The binder covers a surface of short strands and connecting loops on a transferase family hexapeptide repeat protein from Bogoriellaceae. Aromatic and aliphatic side chains lie exposed there, with charged ones around them.

Target sequence: MRRKKNYIEFDDDNGVTRRYYRHPNGGGLVEASATVDPEAYVSPNAYIDPGARVHARAVIGAGAWIDRDAQIGPGARIGDRAHVGASAIVSPRAVIGKRATIGAQARIGERVEVIADDVVPEGFTIEVQDGDNPARSVRQRVGADASRAA

The starting design is a helical minibinder of 72 residues: MEIIEEVVENASEELGWELFKELENASDMAQALAFEMYKAAWFGERAKSPEEYQKYKDKLRRLARKLEKALQ

Structure prediction before any mutation:
């Protein structure tokens, strides 16, 4: 008998066996290879996939999906049902709106706010101006012109 | 369940989410399978080619069979 009450085990499409454990702060499911700080909050309906890293004080909303190898910086807030794509980086204190999609390998800068339902394309970087630039808004896309051709 | 079939038929992220919510009190295995269907529907809805769409439709069918078995 291989059942453990502390985790869920199933094989994915690549034949990889995955184990998910409930995170103590919030009860969301965290794959065994992910690293989630005890002080991060992971909602019970959220999922943290293999290799992801979720730092202290991050808040992961209900239905949010933190994809493999993604990084969620300290104090970042991930809105309900948002998808943070594989290997994406969400910097400290960034705010990702409800149902927003952060494309694979995208980088969201510190304190950037991505609005609800927005899509940041794969590989794009969204930054506010450096903290030394007092005039820039916290929501700014860099490289967005390339995505308009699609 | 009828919603399982609808998720497979439409590859709809919204229906996938509704399926997952319908099963929030089911076993942990059923919840995980439903979330995997939600993920696959998310990708299927955004597929950029017929081949990619079919890949996710096929995945949804496999997950649906597993989920139905887990709900027995």

Every structure and binding change described here is a computational prediction, and none has been observed in an experiment.

Most starting contacts come from the binder's third helix, which runs from the target's Ile8 and Phe10, across Tyr47, to Trp65 and His83. The second helix lies against the target's Asn45, Gly63 and Arg81, and the fourth reaches its Asp13. Each variant is built on the working design, the best so far, and compared with it. Swaps always refer to binder positions.

The W17D/M29V/E36F variant's predicted binding falls short of the starting design's. In the second helix, Trp17 rests against the target's Gly63 and Arg81, whereas Asp17 offers only a salt bridge to Arg81. In the third, Val29 loses methionine's contact with the target's Ile8 and Phe10, while Phe36 keeps glutamate's contact with Phe10 and adds Tyr20. The binder also shifts, and its Glu13 parts from Arg81. Lost nonpolar coverage may outweigh the new aromatic contact, but the swaps cannot be judged separately. None is kept.

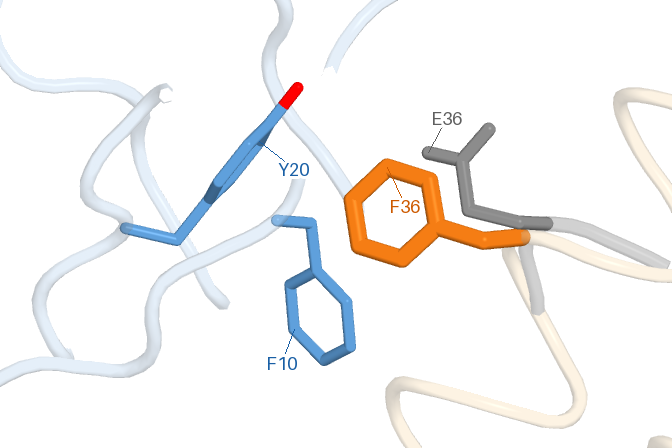
E36F beside the target's Phe10 and Tyr20, with the old side chain in gray, the new one in orange and target residues in blue. Throughout, dashed lines are the polar contacts of just the one model drawn; the text goes by what most predictions agree on, which may be fewer bonds.

Carrying F35Y, the binder is predicted to interact far more weakly with the target. Phe35, midway along the third helix, lies against the target's Tyr47 and Trp65. With tyrosine there, the model cannot place the binder reliably. The only addition is a hydroxyl, which suggests a site with little room at the ring's tip or no partner for a buried polar group. Phe35 stays.

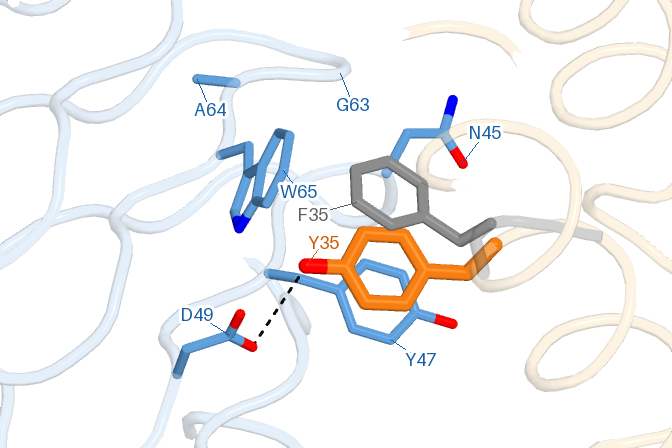
F35Y with the target's Tyr47, Gly63, Trp65 and neighboring residues.

For D28N/R62H, the predicted direction of binding is downward. Asp28, at the start of the third helix, forms a salt bridge with the target's Arg22. Asn28 reduces this to a hydrogen bond while still touching Ile8. In the fourth helix, Arg62 pairs with the target's Asp13, but the shorter, mostly neutral histidine finds no lasting partner. Giving up these charge pairs probably explains the decline, and both swaps are dropped.

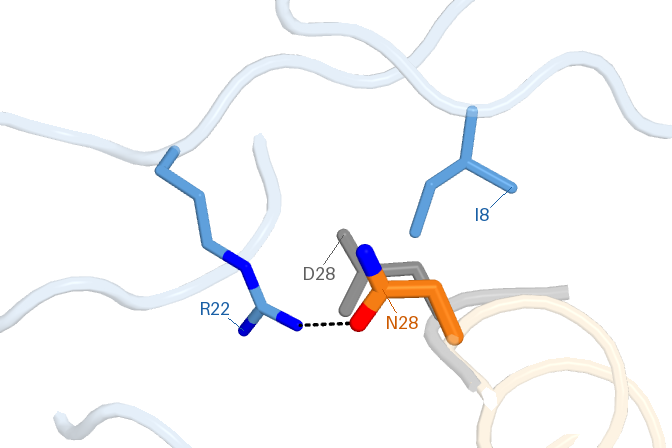
D28N with the target's Ile8 and Arg22.

The E24M variant looks like a better binder in the model. Glu24, in the loop before the third helix, only grazes the target's Asn45, while methionine settles against it. A flexible, uncharged side chain may be easier to bury here than a carboxylate. Elsewhere, the binder's Glu36 gains contact with the target's Tyr47 and its Lys66 hydrogen-bonds to the backbone of Asp11, although Asp28 leaves Ile8. E24M enters the working design.

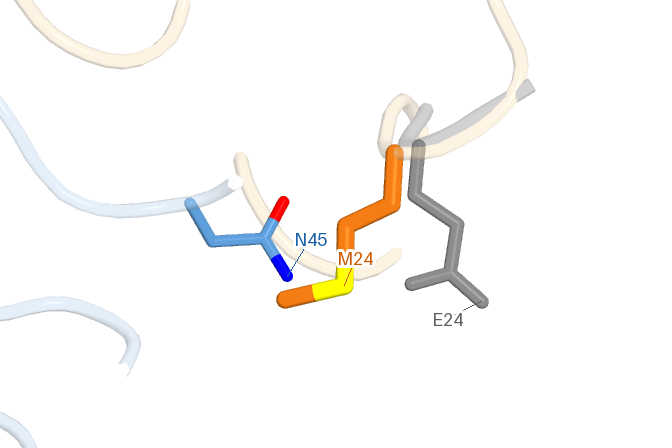
E24M next to the target's Asn45.

In predicted binding, E14D/F20G underperforms the working design. Both positions are in the second helix. Asp14 preserves glutamate's salt bridge with the target's Arg81, but Gly20 has no side chain to replace phenylalanine against Asn45, and the binder's Met24 loses that contact too. Glycine also tends to destabilize helices, making it the likelier cause, though it is not tested alone. Neither swap is retained.

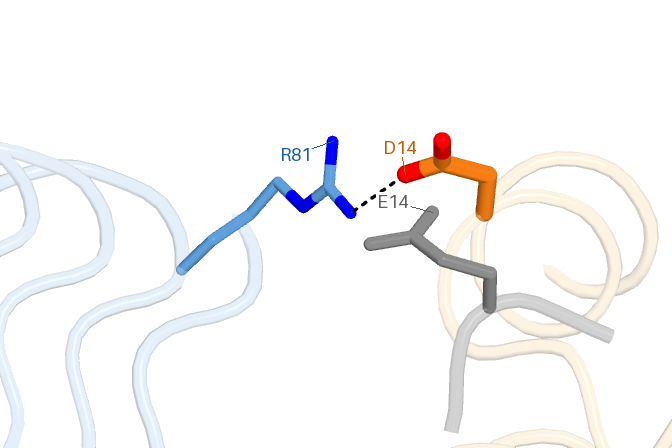
E14D with the target's Arg81.

With K39Q, the modelled interaction is much weaker than the working design's. Lys39, in the third helix, lays its hydrocarbon stem along the target's Tyr47 and Trp65 and pairs its charged tip with Asp49. Glutamine is shorter and neutral, and the variant yields no trustworthy binding arrangement. The salt bridge may be helping to fix the helix in place, and lysine remains.

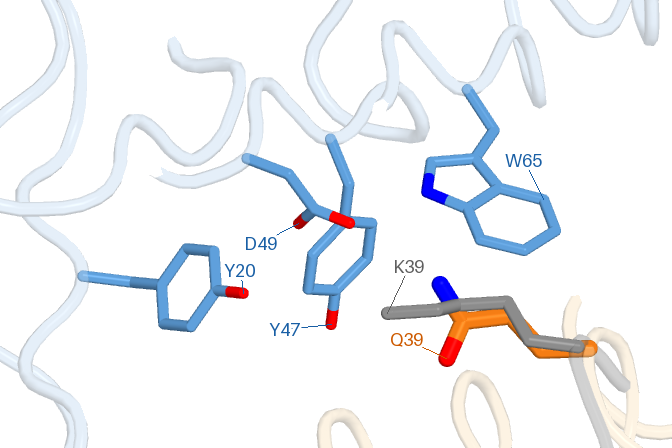
K39Q among the target's Tyr20, Tyr47, Asp49 and Trp65.

E36R sends predicted binding sharply downward. In the working design, Glu36 touches the target's Phe10 and Tyr47 and hydrogen-bonds to Tyr47, despite lying near the like-charged Asp49. Arginine keeps Phe10 and forms a salt bridge with the target's Asp13, but abandons Tyr47, as does the binder's Lys39. The fit around Tyr47 apparently matters more than a better match of charges. The swap is discarded.

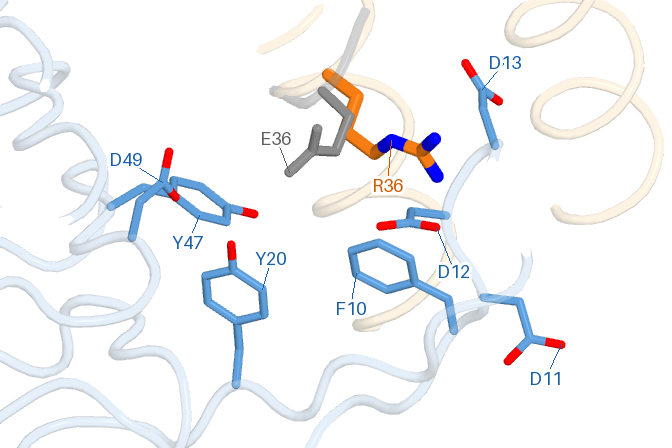
E36R with the target's Phe10, Asp13, Tyr47, Asp49 and nearby residues.

The K39M variant comes out of the computation as a far poorer binder. Methionine could in principle mimic lysine's stem against the target's Tyr47 and Trp65, but it cannot pair with Asp49, and the model finds no dependable placement. Since polar and nonpolar neutral replacements both fare badly, the positive charge is probably what this position needs. The working design keeps Lys39.

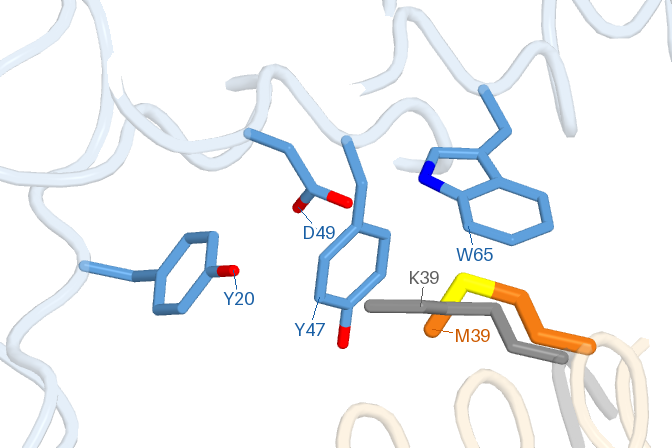
K39M among the target's Tyr20, Tyr47, Asp49 and Trp65.

The Y38E variant's predicted binding lags far behind the working design's. Tyr38, in the third helix, has only marginal contact with the target's Arg81, yet glutamate leaves the binder without a credible position on the target. The contacts do not explain so large an effect. The ring might support the binder's own fold or neighboring interface side chains, and it stays.

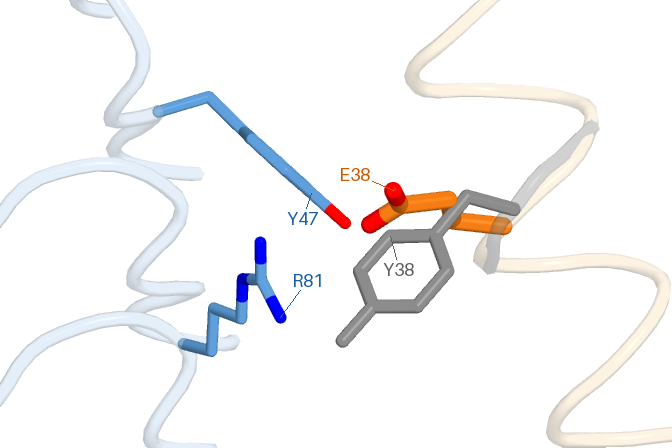
Y38E near the target's Tyr47 and Arg81.

Carrying F35W, the binder forms a much weaker predicted interaction. Tryptophan keeps phenylalanine's contacts with the target's Tyr47 and Trp65 and also reaches Gly63. Next door, however, the binder's Glu36 loses both its packing and its hydrogen bond with Tyr47. As with tyrosine, the site seems to accommodate an enlarged ring poorly, even when that ring touches more of the target. The swap is not kept.

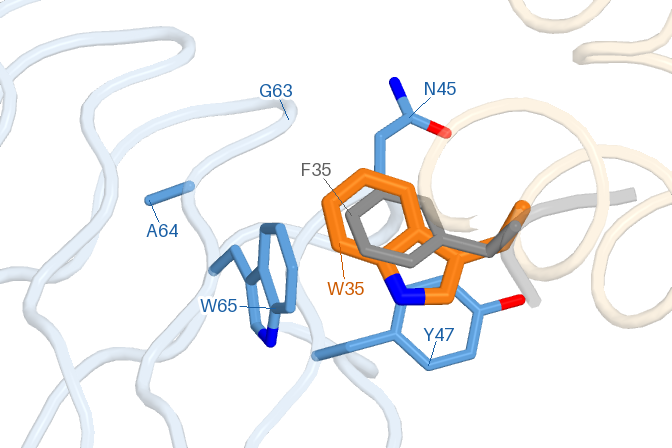
F35W with the target's Asn45, Tyr47, Gly63, Ala64 and Trp65.

For L15E/A32I, predicted binding moves upward. Position 15, in the second helix, has no stable contact with the target as either leucine or glutamate. In the third helix, Ala32 touches only the target's Ile8, whereas isoleucine extends to Phe10, Tyr20, Leu29 and Tyr47. The binder's Leu33 and Leu63 also come against Phe10. Filling this hydrophobic patch is a plausible source of the gain, although an indirect effect of Glu15 cannot be excluded. Both swaps join the working design.

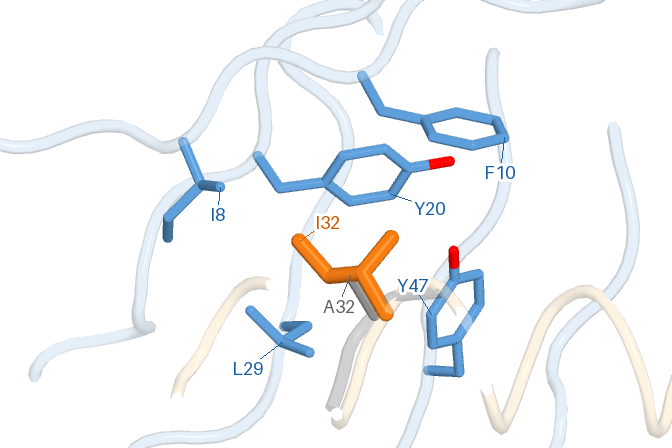
A32I surrounded by the target's Ile8, Phe10, Tyr20, Leu29 and Tyr47.

The F20V/I32A/F43W variant is modelled as a better binder than the working design. Val20 maintains phenylalanine's contact with the target's Asn45, though the binder's Met24 loses its own. Position 32 returns to alanine and again touches only Ile8. At the far end of the third helix, Trp43 keeps phenylalanine's contact with the target's Trp65 and adds His83. The binder's Met29 also regains Ile8, and its Lys59 regains the salt bridge with Asp13. The broader ring at 43 may help, but no swap is isolated, and a large side chain at 32 is evidently dispensable in this combination. All three are carried forward.

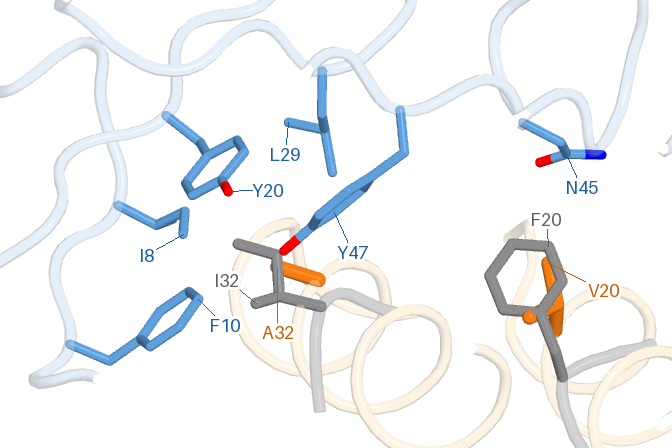
I32A and F20V with the target's Ile8, Phe10, Tyr20, Leu29, Asn45 and Tyr47.

Predicted binding for F35L/E36S falls well below that of the working design. Phe35 now spans the target's Tyr47, Gly63 and Trp65, while leucine touches Asn45 and Tyr47 and misses the other two. Ser36 preserves the hydrogen bond to Tyr47 and avoids the like charge near Asp49, but lacks glutamate's packing against Phe10 and Tyr47. Together the smaller side chains probably leave the center of the interface underfilled. Both are set aside.

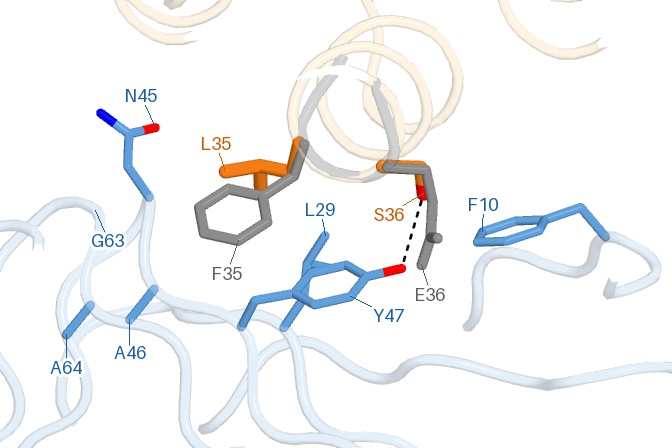
F35L and E36S with the target's Phe10, Asn45, Tyr47, Gly63 and neighboring residues.

With E14M/F35V, the binder's computed interaction is far weaker. Methionine cannot form Glu14's salt bridge with the target's Arg81, and valine is probably too short to span Tyr47, Gly63 and Trp65 as Phe35 does. The model gives no reliable complex to inspect. The result fits the sensitivity of position 35, though the lost charge may contribute. The working design is unchanged.

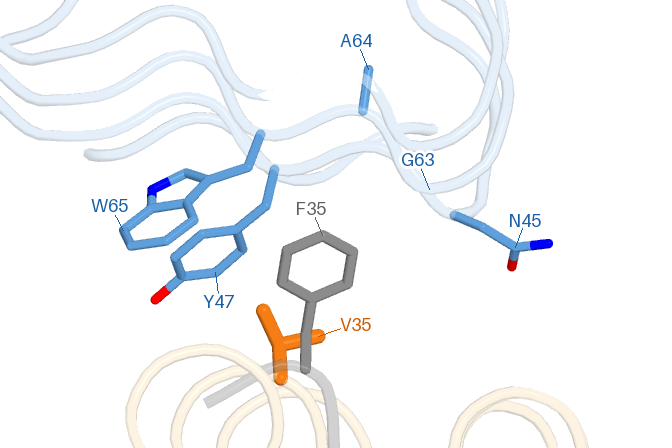
F35V with the target's Asn45, Tyr47, Gly63, Ala64 and Trp65.

E13Q/A32D/F35A takes predicted binding steeply downward. Gln13 removes a charge that pairs with the target's Arg81, Asp32 puts a carboxylate where alanine meets the nonpolar Ile8, and Ala35 strips away the ring lying against Tyr47, Gly63 and Trp65. No convincing bound arrangement emerges. Any of these swaps could be harmful, and none is adopted.

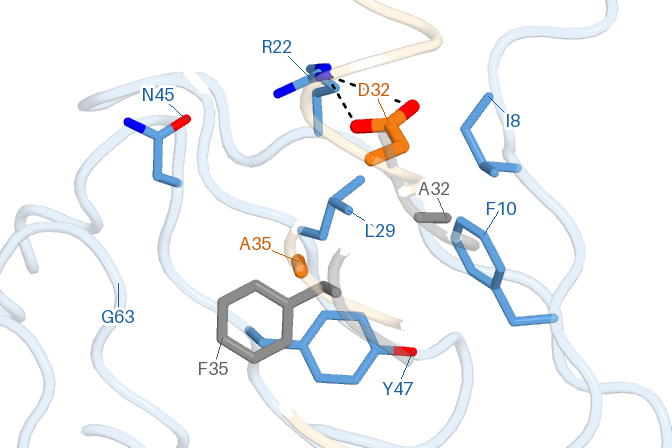
A32D and F35A with the target's Ile8, Phe10, Tyr47, Gly63 and nearby residues.

The Q31D variant looks like a much worse binder in the prediction. Gln31, early in the third helix, hydrogen-bonds to the target's Arg22. Aspartate turns this into a salt bridge, but at the helix's other end Trp43 loses the target's His83. The contacts only partly explain the drop. The shorter side chain may pull the helix out of position, or its charge may crowd the binder's Asp28, which already pairs with Arg22. Gln31 stays.

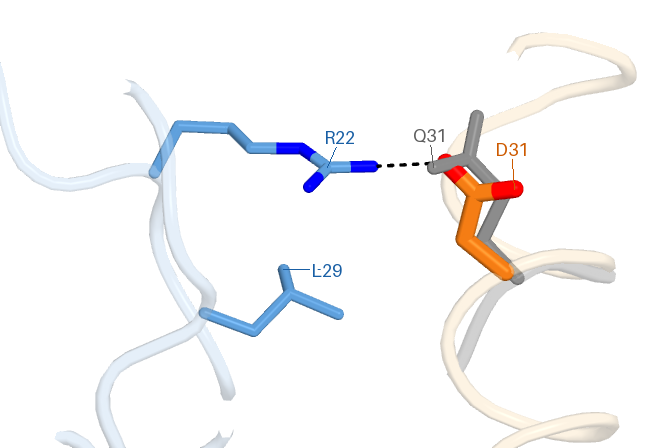
Q31D with the target's Arg22 and Leu29.

The best design overall carries L15E/F20V/E24M/F43W. It is predicted to bind far better than the starting design, and its interface is modelled with confidence.

Final sequence: MEIIEEVVENASEEEGWELVKELMNASDMAQALAFEMYKAAWWGERAKSPEEYQKYKDKLRRLARKLEKALQ

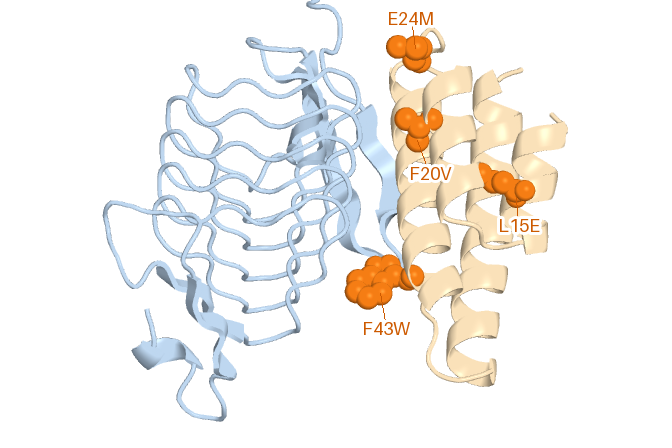
The whole final complex, with the target in pale blue, the binder in pale orange and side chains that differ from the start as orange spheres.

On this target, the predictions favor a helix laid closely across Tyr47 and Trp65. The clearest preferences in the binder are phenylalanine at 35, where even slightly larger rings fare badly, and lysine at 39 to reach the target's Asp49. Glutamate suits 36, against the target's Tyr47, and glutamine suits 31, beside its Arg22. Tyr38 is worth preserving despite its scant contact.

Around that core, the favored design puts binder tryptophans at 42 and 43 over the target's Trp65 and His83, and at 17 against its Gly63 and Arg81. It has nonpolar side chains at 29 and 32 by the target's Ile8, valine at 20 by its Asn45, and methionine at 24. Acidic binder residues at 13, 14 and 28 meet the target's arginines, and basic ones at 59 and 62 meet its Asp13, though these rim pairs are not tested singly. The predictions argue against resizing Phe35, neutralizing Lys39, or adding a salt bridge at the cost of existing aromatic contacts.